Reshaping a minibinder against an archaeal PRC-barrel protein

The surface that the binder covered was made of two helical stretches, the loops that follow them and a little of one strand. It offered exposed backbone, some small hydrophobic patches, a histidine and several positive side chains. It belongs to a PRC-barrel domain-containing protein from an unclassified Candidatus Bathyarchaeota archaeon.

The target sequence was: MKSKEFMDKDVYVEDEKIGKIKEIGIDPGDWKVTHLEVELTKDIAGSVLGARKGGVRNMLDTSALESGVARWTDRGLNIRVPKAELHAYLKPVVET

The starting binder, 92 residues long, was: GRVIELDVSSDELDPVEEELVRRVRELLRNEGKSLSVTEIVERLQKIQREILDKNPDYDEYDIFQIWSEVKGGITYIYLRLGKVEIRITIRQ

Backbone model:
């Protein structure tokens, strides 16, 4: 899969766009992709996460893709859980 | 039975942060053992929204976020308000 096939692609839950893929994380030790960084829509950031600002980035661990919870579609990446369960799959970007 | 622990990242809290911690403690004490993890998160989201609605000028944070994870069979729920982080630990 080439980077242009997923970079800037939309992310969906229950047919609702929740954000866009803006970055990937790669482990420099083994060159494996570890996560996708998703820039959330203002509505999702506010309604699910409580943030007052748009542009909030969260990490989606590649384990979600490996398990089949997240799947590619013609519209982008679909996370196959109810919106109320996103807290288990989307985590803030850690600044350390 | 289920054991629920609450950890707060700071002991110096402003009034908004104090209200958040107080309401989280009340939720866990009153209903923590009867609610699923998803239900606890939904209640935390409600608390979060109510606090933000009461404090429209509170500008001390970039993110007020709730997330969870399971490590070694133990469930952790995190709630961050700016610089303060609350961790809820749920053991069976």
């Amino acid at each position: 899969m080439k980077s242009k096939e997923f970079m800037d692609k939309d992310v969906y839950v229950e047919d609702e766009k929740i954000g866009k893929i803006k970055e990937i994380g790669i482990d420099p030790g083994d060159w494996k992709v570890t996560h996708l960084e998703v820039e959330l829509t203002k509505d999702i950031a506010g309604s699910v996460l409580g943030a007052r600002k748009g542009g909030v980035r969260n990490m989606l661990d590649t384990s979600a893709l490996e398990s089949g919870v997240a799947r590619w579609t013609d519209r982008g990446l679909n996370i196959r859980v109810p919106k109320a369960e996103l807290h288990a799959y989307l985590k803030p970007v850690v600044e350390t | 039975g289920r054991v629920i622990e609450l950890d707060v990242s700071s002991d110096e809290l402003d009034p908004v942060e104090e209200e958040l911690v107080r309401r989280v403690r009340e939720l866990l004490r009153n209903e923590g053992k009867s609610l699923s993890v998803t239900e606890i998160v939904e209640r935390l989201q409600k608390i979060q929204r109510e606090i933000l609605d009461k404090n429209p000028d509170y500008d001390e944070y970039d993110i007020f976020q709730i997330w969870s994870e399971v490590k070694g069979g133990i469930t952790y729920i995190y709630l961050r308000l700016g610089k303060v982080e609350i961790r809820i630990t749920i053991r069976q």

All structures and binding outcomes here were computed, and none was measured.

The binder met the target with its second helix, its second strand and the loop between them, with a contribution from its third strand. Each step was made on the best design so far and compared with it.

We began with Gln48Asp, in the binder's second helix, where glutamine hydrogen-bonded to the backbone of target Leu49. With this edit in place, the binder was predicted to bind about as well, and the starting design stayed. Aspartate only grazed target Gly50. Some binder backbone bonds to target Arg52 disappeared, while binder Thr38 gained a hydrogen bond to target His87, so losses and gains may have cancelled.

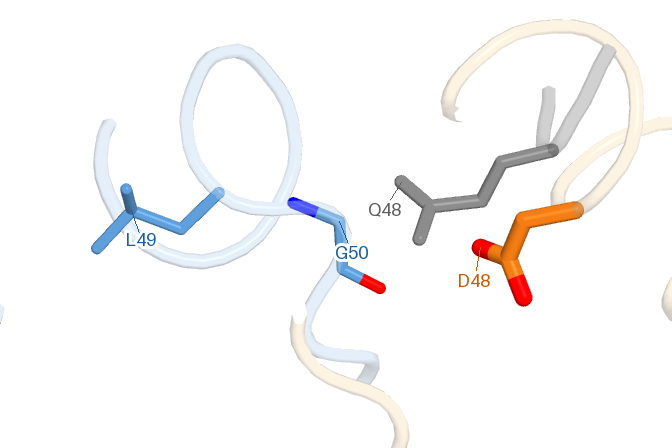
Gln48Asp beside target Leu49 and Gly50, with the old side chain in gray, the new one in orange and target residues in blue. Throughout, dashed lines are the polar contacts of just the one model drawn; the discussion ignores those that don't recur across predictions.

Next came Phe64Lys, in the second strand, where the ring brushed target Leu49, Gly50 and Ala51. The change seemed to do nothing for predicted binding and was set aside. Lysine just reached target Gly50, suggesting that the ring had contributed little at this stage.

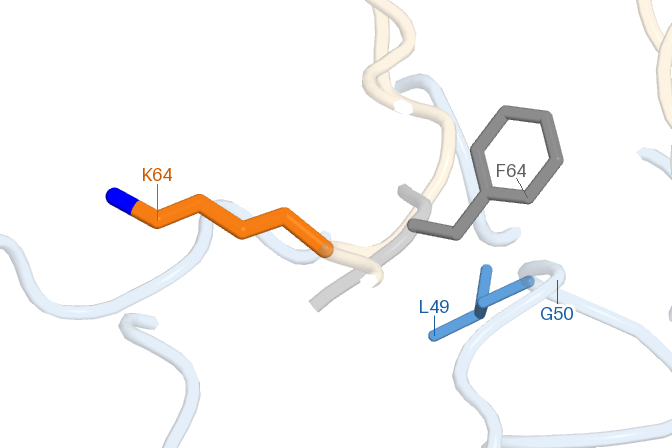
Phe64Lys near target Leu49 and Gly50.

Further along that strand was Ser68Ala. Serine held target His87 both backbone to backbone and through its side chain. Once the edit was introduced, the modelled interaction weakened sharply, and we kept serine. No reliable bound arrangement emerged. Alanine lacks only the hydroxyl, which points to that group's hydrogen bond as an anchor.

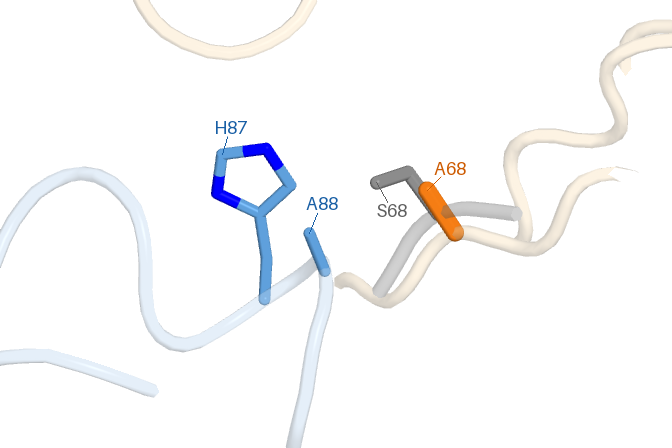
Ser68Ala near target His87 and Ala88.

Ile66Arg changed a strand residue that lightly touched target Leu49 and His87. This binder was expected to bind worse and was dropped. Yet arginine bonded to the backbone of target Val48, packed against target Leu49 and paired with its backbone. Those gains may not have repaid the cost of bringing a charge into the interface, and some backbone bonds to target Arg52 were lost too.

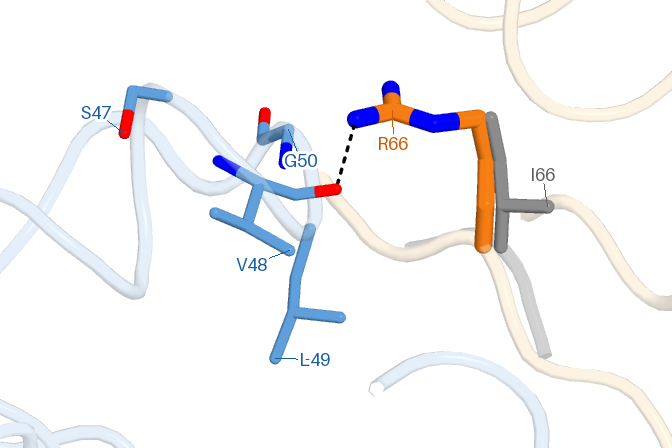
Ile66Arg beside target Ser47, Val48, Leu49 and Gly50.

Tyr61Gln took us into the binder's loop, where tyrosine had no lasting contact with the target. It seemed to make no difference to computed binding and was not kept. Glutamine skimmed target Lys53, while the loop lost backbone bonds to target Arg52 and the salt bridge from binder Asp62 to target Lys53. Those links were apparently dispensable.

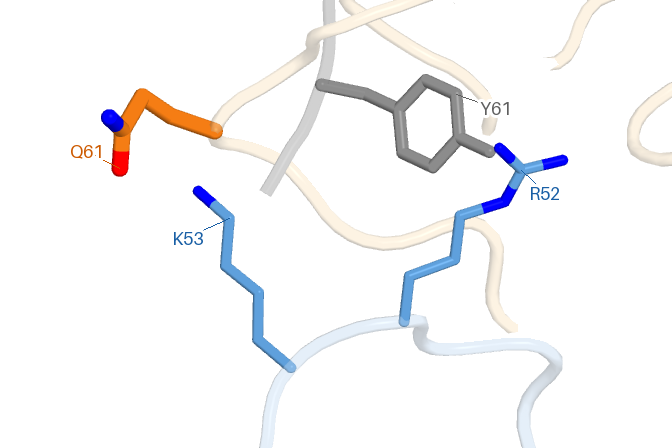
Tyr61Gln near target Arg52 and Lys53.

Back in the helix, Gln45Ile replaced a residue that hydrogen-bonded to the backbone of target Val48. With isoleucine there, the predicted interaction strengthened, and this became the best design so far. The new side chain packed against target Val48 and Gly50. Binder Thr38 bonded to target His87, binder Ile66 paired with the backbone of target Leu49, and binder Asp59 formed a salt bridge with target Arg52 as several backbone bonds to that arginine went. A more compact side chain may have let the helix sit better.

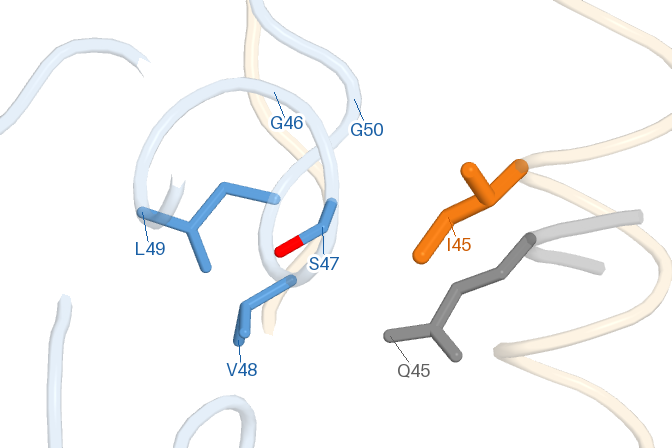
Gln45Ile beside target residues Gly46 through Gly50.

Ser68Asp returned to the serine that bonded to target His87. The binder was predicted to bind far worse, so the edit was discarded. Again there was no trustworthy placement on the target. Aspartate can accept hydrogen bonds, but it is larger, charged and normally unable to donate one, so the site probably needs a small neutral hydroxyl.

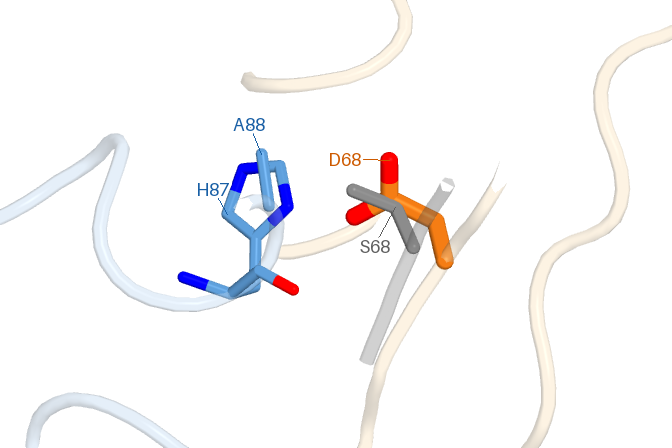
Ser68Asp near target His87 and Ala88.

Then came Ile66Glu, at a residue now paired with the backbone of target Leu49. The change appeared to hurt modelled binding badly and was left behind. No convincing complex formed. With both charges having fared poorly here, a nonpolar side chain that favors a strand seemed the better match.

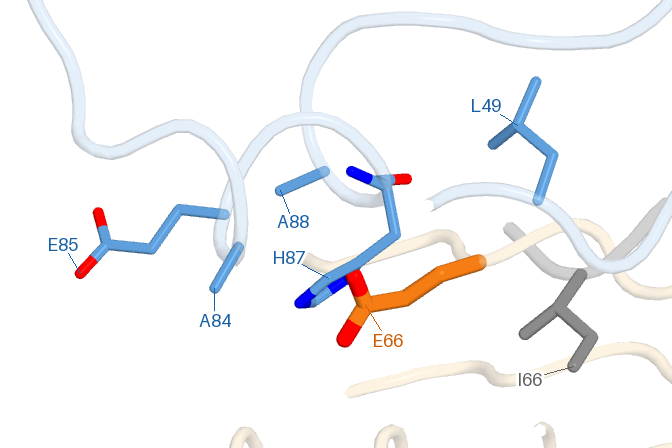
Ile66Glu, laid onto the earlier design's pose, near target Leu49, Ala84, Glu85, His87 and Ala88.

Val37Met altered a helix residue at the fringe of target His87. Once it was introduced, the computed interaction weakened, and valine stayed. Methionine found no stable contact, and neighboring binder Thr38 lost its packing on target Ala84 and its bond to target His87. The longer side chain may have nudged this end of the helix away.

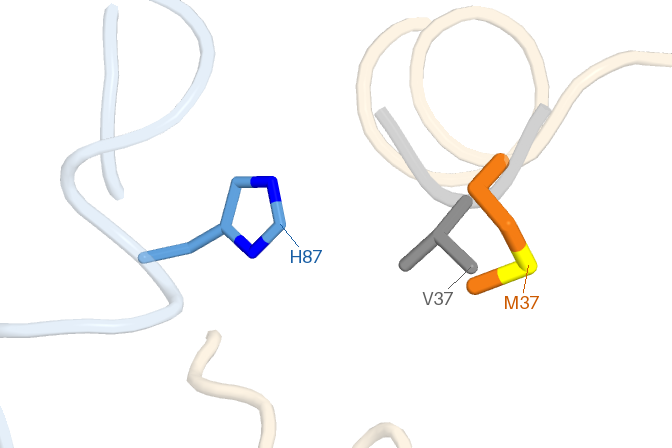
Val37Met near target His87.

In Trp67Asp, the old strand residue lay against target Lys91 and Pro92. The resulting binder was expected to bind worse and was not carried forward. Aspartate still touched both, and binder Ser68 gained a backbone bond to target Lys91, though the Asp59 salt bridge went. A small carboxylate probably cannot cover a proline and a lysine's hydrocarbon chain as a broad ring does.

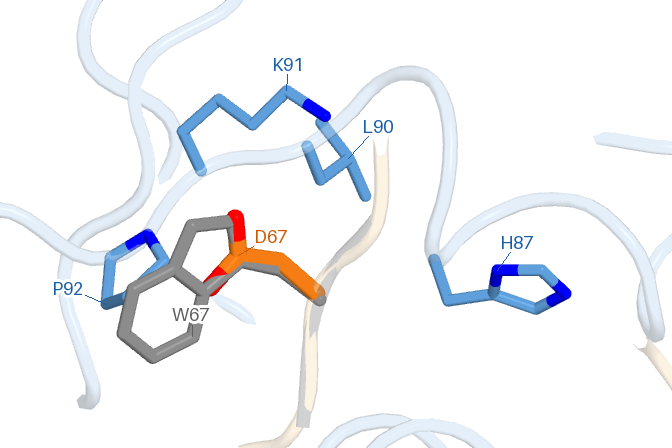
Trp67Asp beside target His87, Leu90, Lys91 and Pro92.

Ile45Asn revisited the isoleucine resting on target Val48 and Gly50. It seemed to leave predicted binding about the same, so isoleucine remained. Asparagine hydrogen-bonded to the backbone of target Ser47, and binder Asp59 lost its salt bridge. Since a polar residue served as well, the earlier gain over glutamine may have owed more to shorter reach than to hydrophobicity.

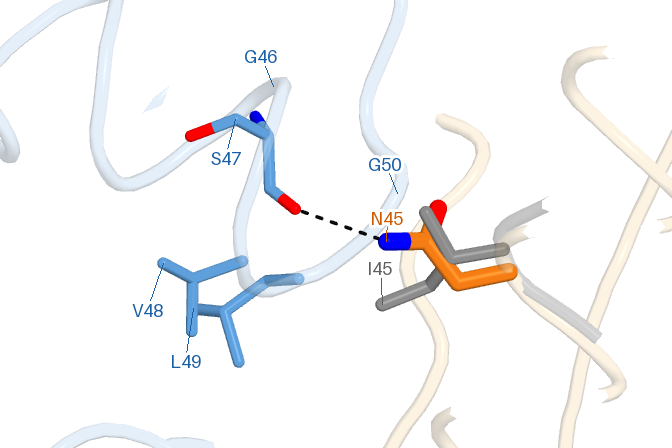
Ile45Asn beside target residues Gly46 through Gly50.

The next step combined Leu44Ala + Gln48Asp in the helix. Leucine made no consistent target contact, and glutamine by now bonded to the backbone of target Gly50. With both introduced, the modelled interaction strengthened, giving a new best design so far. Alanine also stayed clear of the target, while Asp48 formed a salt bridge with target Arg52 and binder Asp59 gave up its own. That charge pairing is a plausible reason, but Gln48Asp alone had been neutral in the starting design, so neither edit can be given the credit.

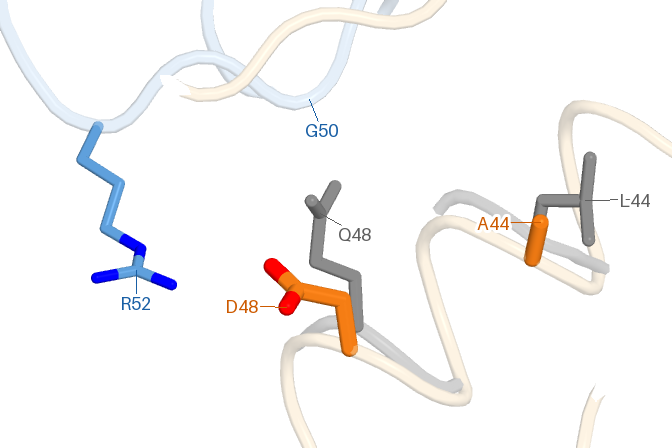
Leu44Ala + Gln48Asp, with target Gly50 and Arg52.

Leu52Tyr changed a binder helix residue that leaned on target Arg52. Binding was predicted to be about the same, and leucine was retained. Tyrosine leaned on the same arginine, so either side chain could apparently supply the surface.

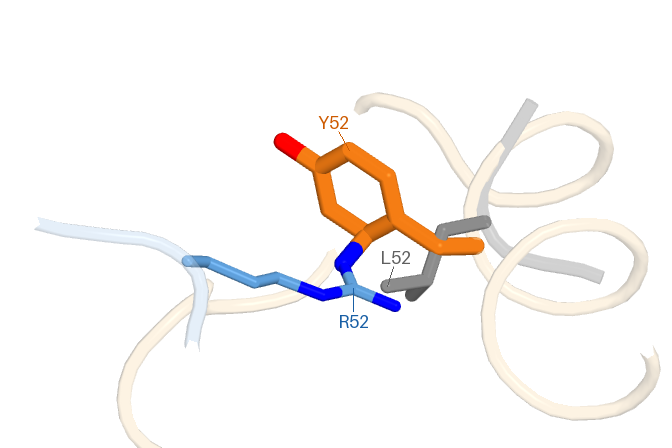
Leu52Tyr beside target Arg52.

Ile63Glu was in the loop, where isoleucine had initially touched target Val56 but no longer held any steady contact. The change seemed to help computed binding and joined the best design so far. Glutamate made no steady contact either, so the contacts do not explain the gain. A distant attraction to the target's positive side chains is one possibility.

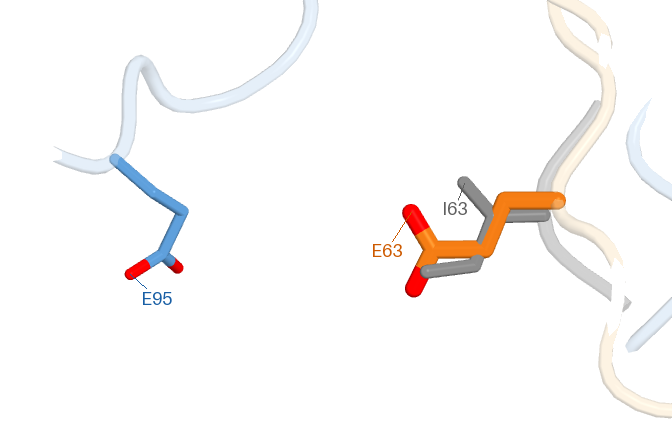
Ile63Glu, with target Glu95.

Leu52Tyr was then tried on this updated binder, with leucine still against target Arg52. The predicted interaction persisted essentially unaltered, and leucine again stayed. Tyrosine kept the same packing, with no evident benefit from its ring.

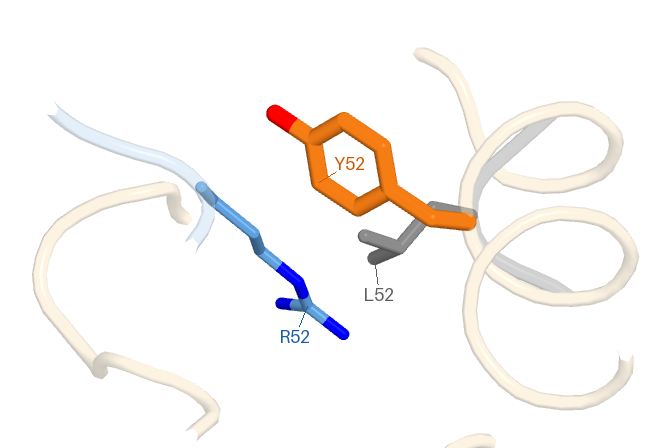
Leu52Tyr and target Arg52 in the design carrying Glu63.

Ser9Asn lay in an early binder loop that did not engage the target. The binder was expected to bind much as before, and the edit was not adopted. Asparagine made no contact either, as suits a mild polar swap far from the interface.

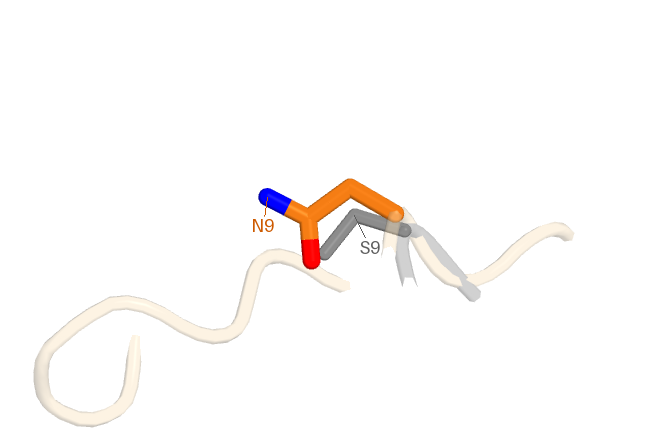
Ser9Asn, with no target residue close enough to be drawn.

Asp48Tyr replaced the helix residue that formed a salt bridge with target Arg52. The change seemed to hurt predicted binding, so aspartate stayed. Tyrosine only brushed target Gly50 and Arg52, and although binder Asp62 picked up a bridge to that arginine, it apparently did not compensate. This supported a role for the acid at position 48 in this design.

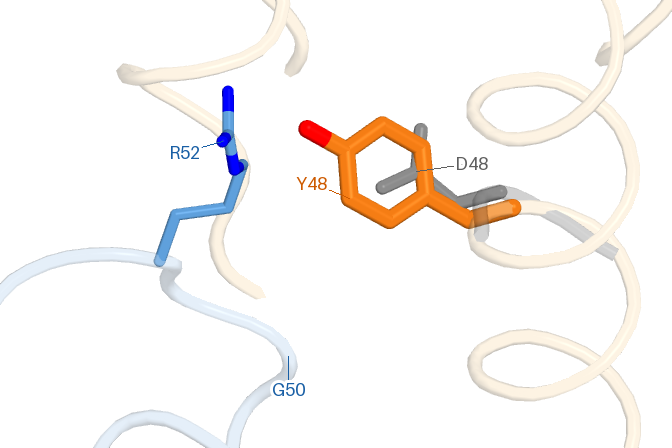
Asp48Tyr near target Gly50 and Arg52.

Gln65Trp changed a strand residue that packed against target Leu49 and Pro92 and hydrogen-bonded to target Asn58. Once it was introduced, the modelled interaction weakened greatly, and glutamine was kept. Tryptophan retained only the contact with target Pro92. The rigid ring probably could neither fit the space nor reproduce the amide's bond.

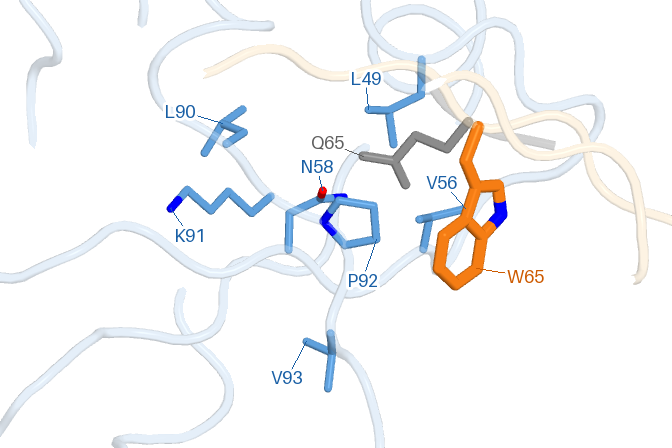
Gln65Trp among target Leu49, Val56, Asn58, Leu90, Lys91, Pro92 and Val93.

Val37Tyr went back to the valine at the edge of target His87. This binder was predicted to bind far worse and was rejected. Tyrosine made no lasting target contact, so the contacts offer no direct explanation. Taken with methionine, it suggested that this position has little room for bulk.

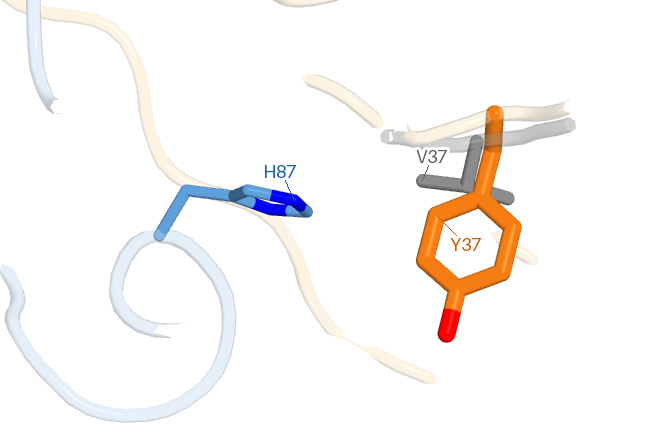
Val37Tyr near target His87.

The best design overall carried Leu44Ala + Gln45Ile + Gln48Asp + Ile63Glu. It was predicted to bind far better than the starting design, with a confidently modelled interface.

Its sequence was: GRVIELDVSSDELDPVEEELVRRVRELLRNEGKSLSVTEIVERAIKIDREILDKNPDYDEYDEFQIWSEVKGGITYIYLRLGKVEIRITIRQ

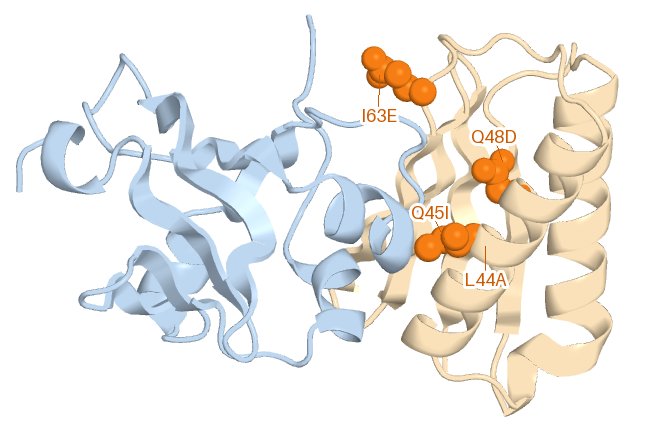
The final complex, with the target in pale blue, the binder in pale orange and side chains that differ from the start as orange spheres.

So what did this target want? The predictions favored a binder strand carrying a slim amide at 65 for target Asn58, Leu49 and Pro92, a nonpolar residue at 66 paired with the backbone of target Leu49, a broad ring at 67 over target Lys91 and Pro92, and serine at 68 for target His87. Binder Glu69 added a salt bridge to target Lys91, and binder Thr38 and Val41 also met target His87, though these were never varied.

In the helix, the predictions favored a compact residue at 45, where isoleucine ended up against target Leu49 and Gly50, and an acid at 48 facing target Arg52, adopted together with alanine at 44. Leucine and tyrosine both suited 52, and glutamate was preferred in the loop at 63. They argued against bulk at binder positions 37 and 65, charge at 66, trading the ring at 67 for a small acid, and giving up the hydroxyl at 68.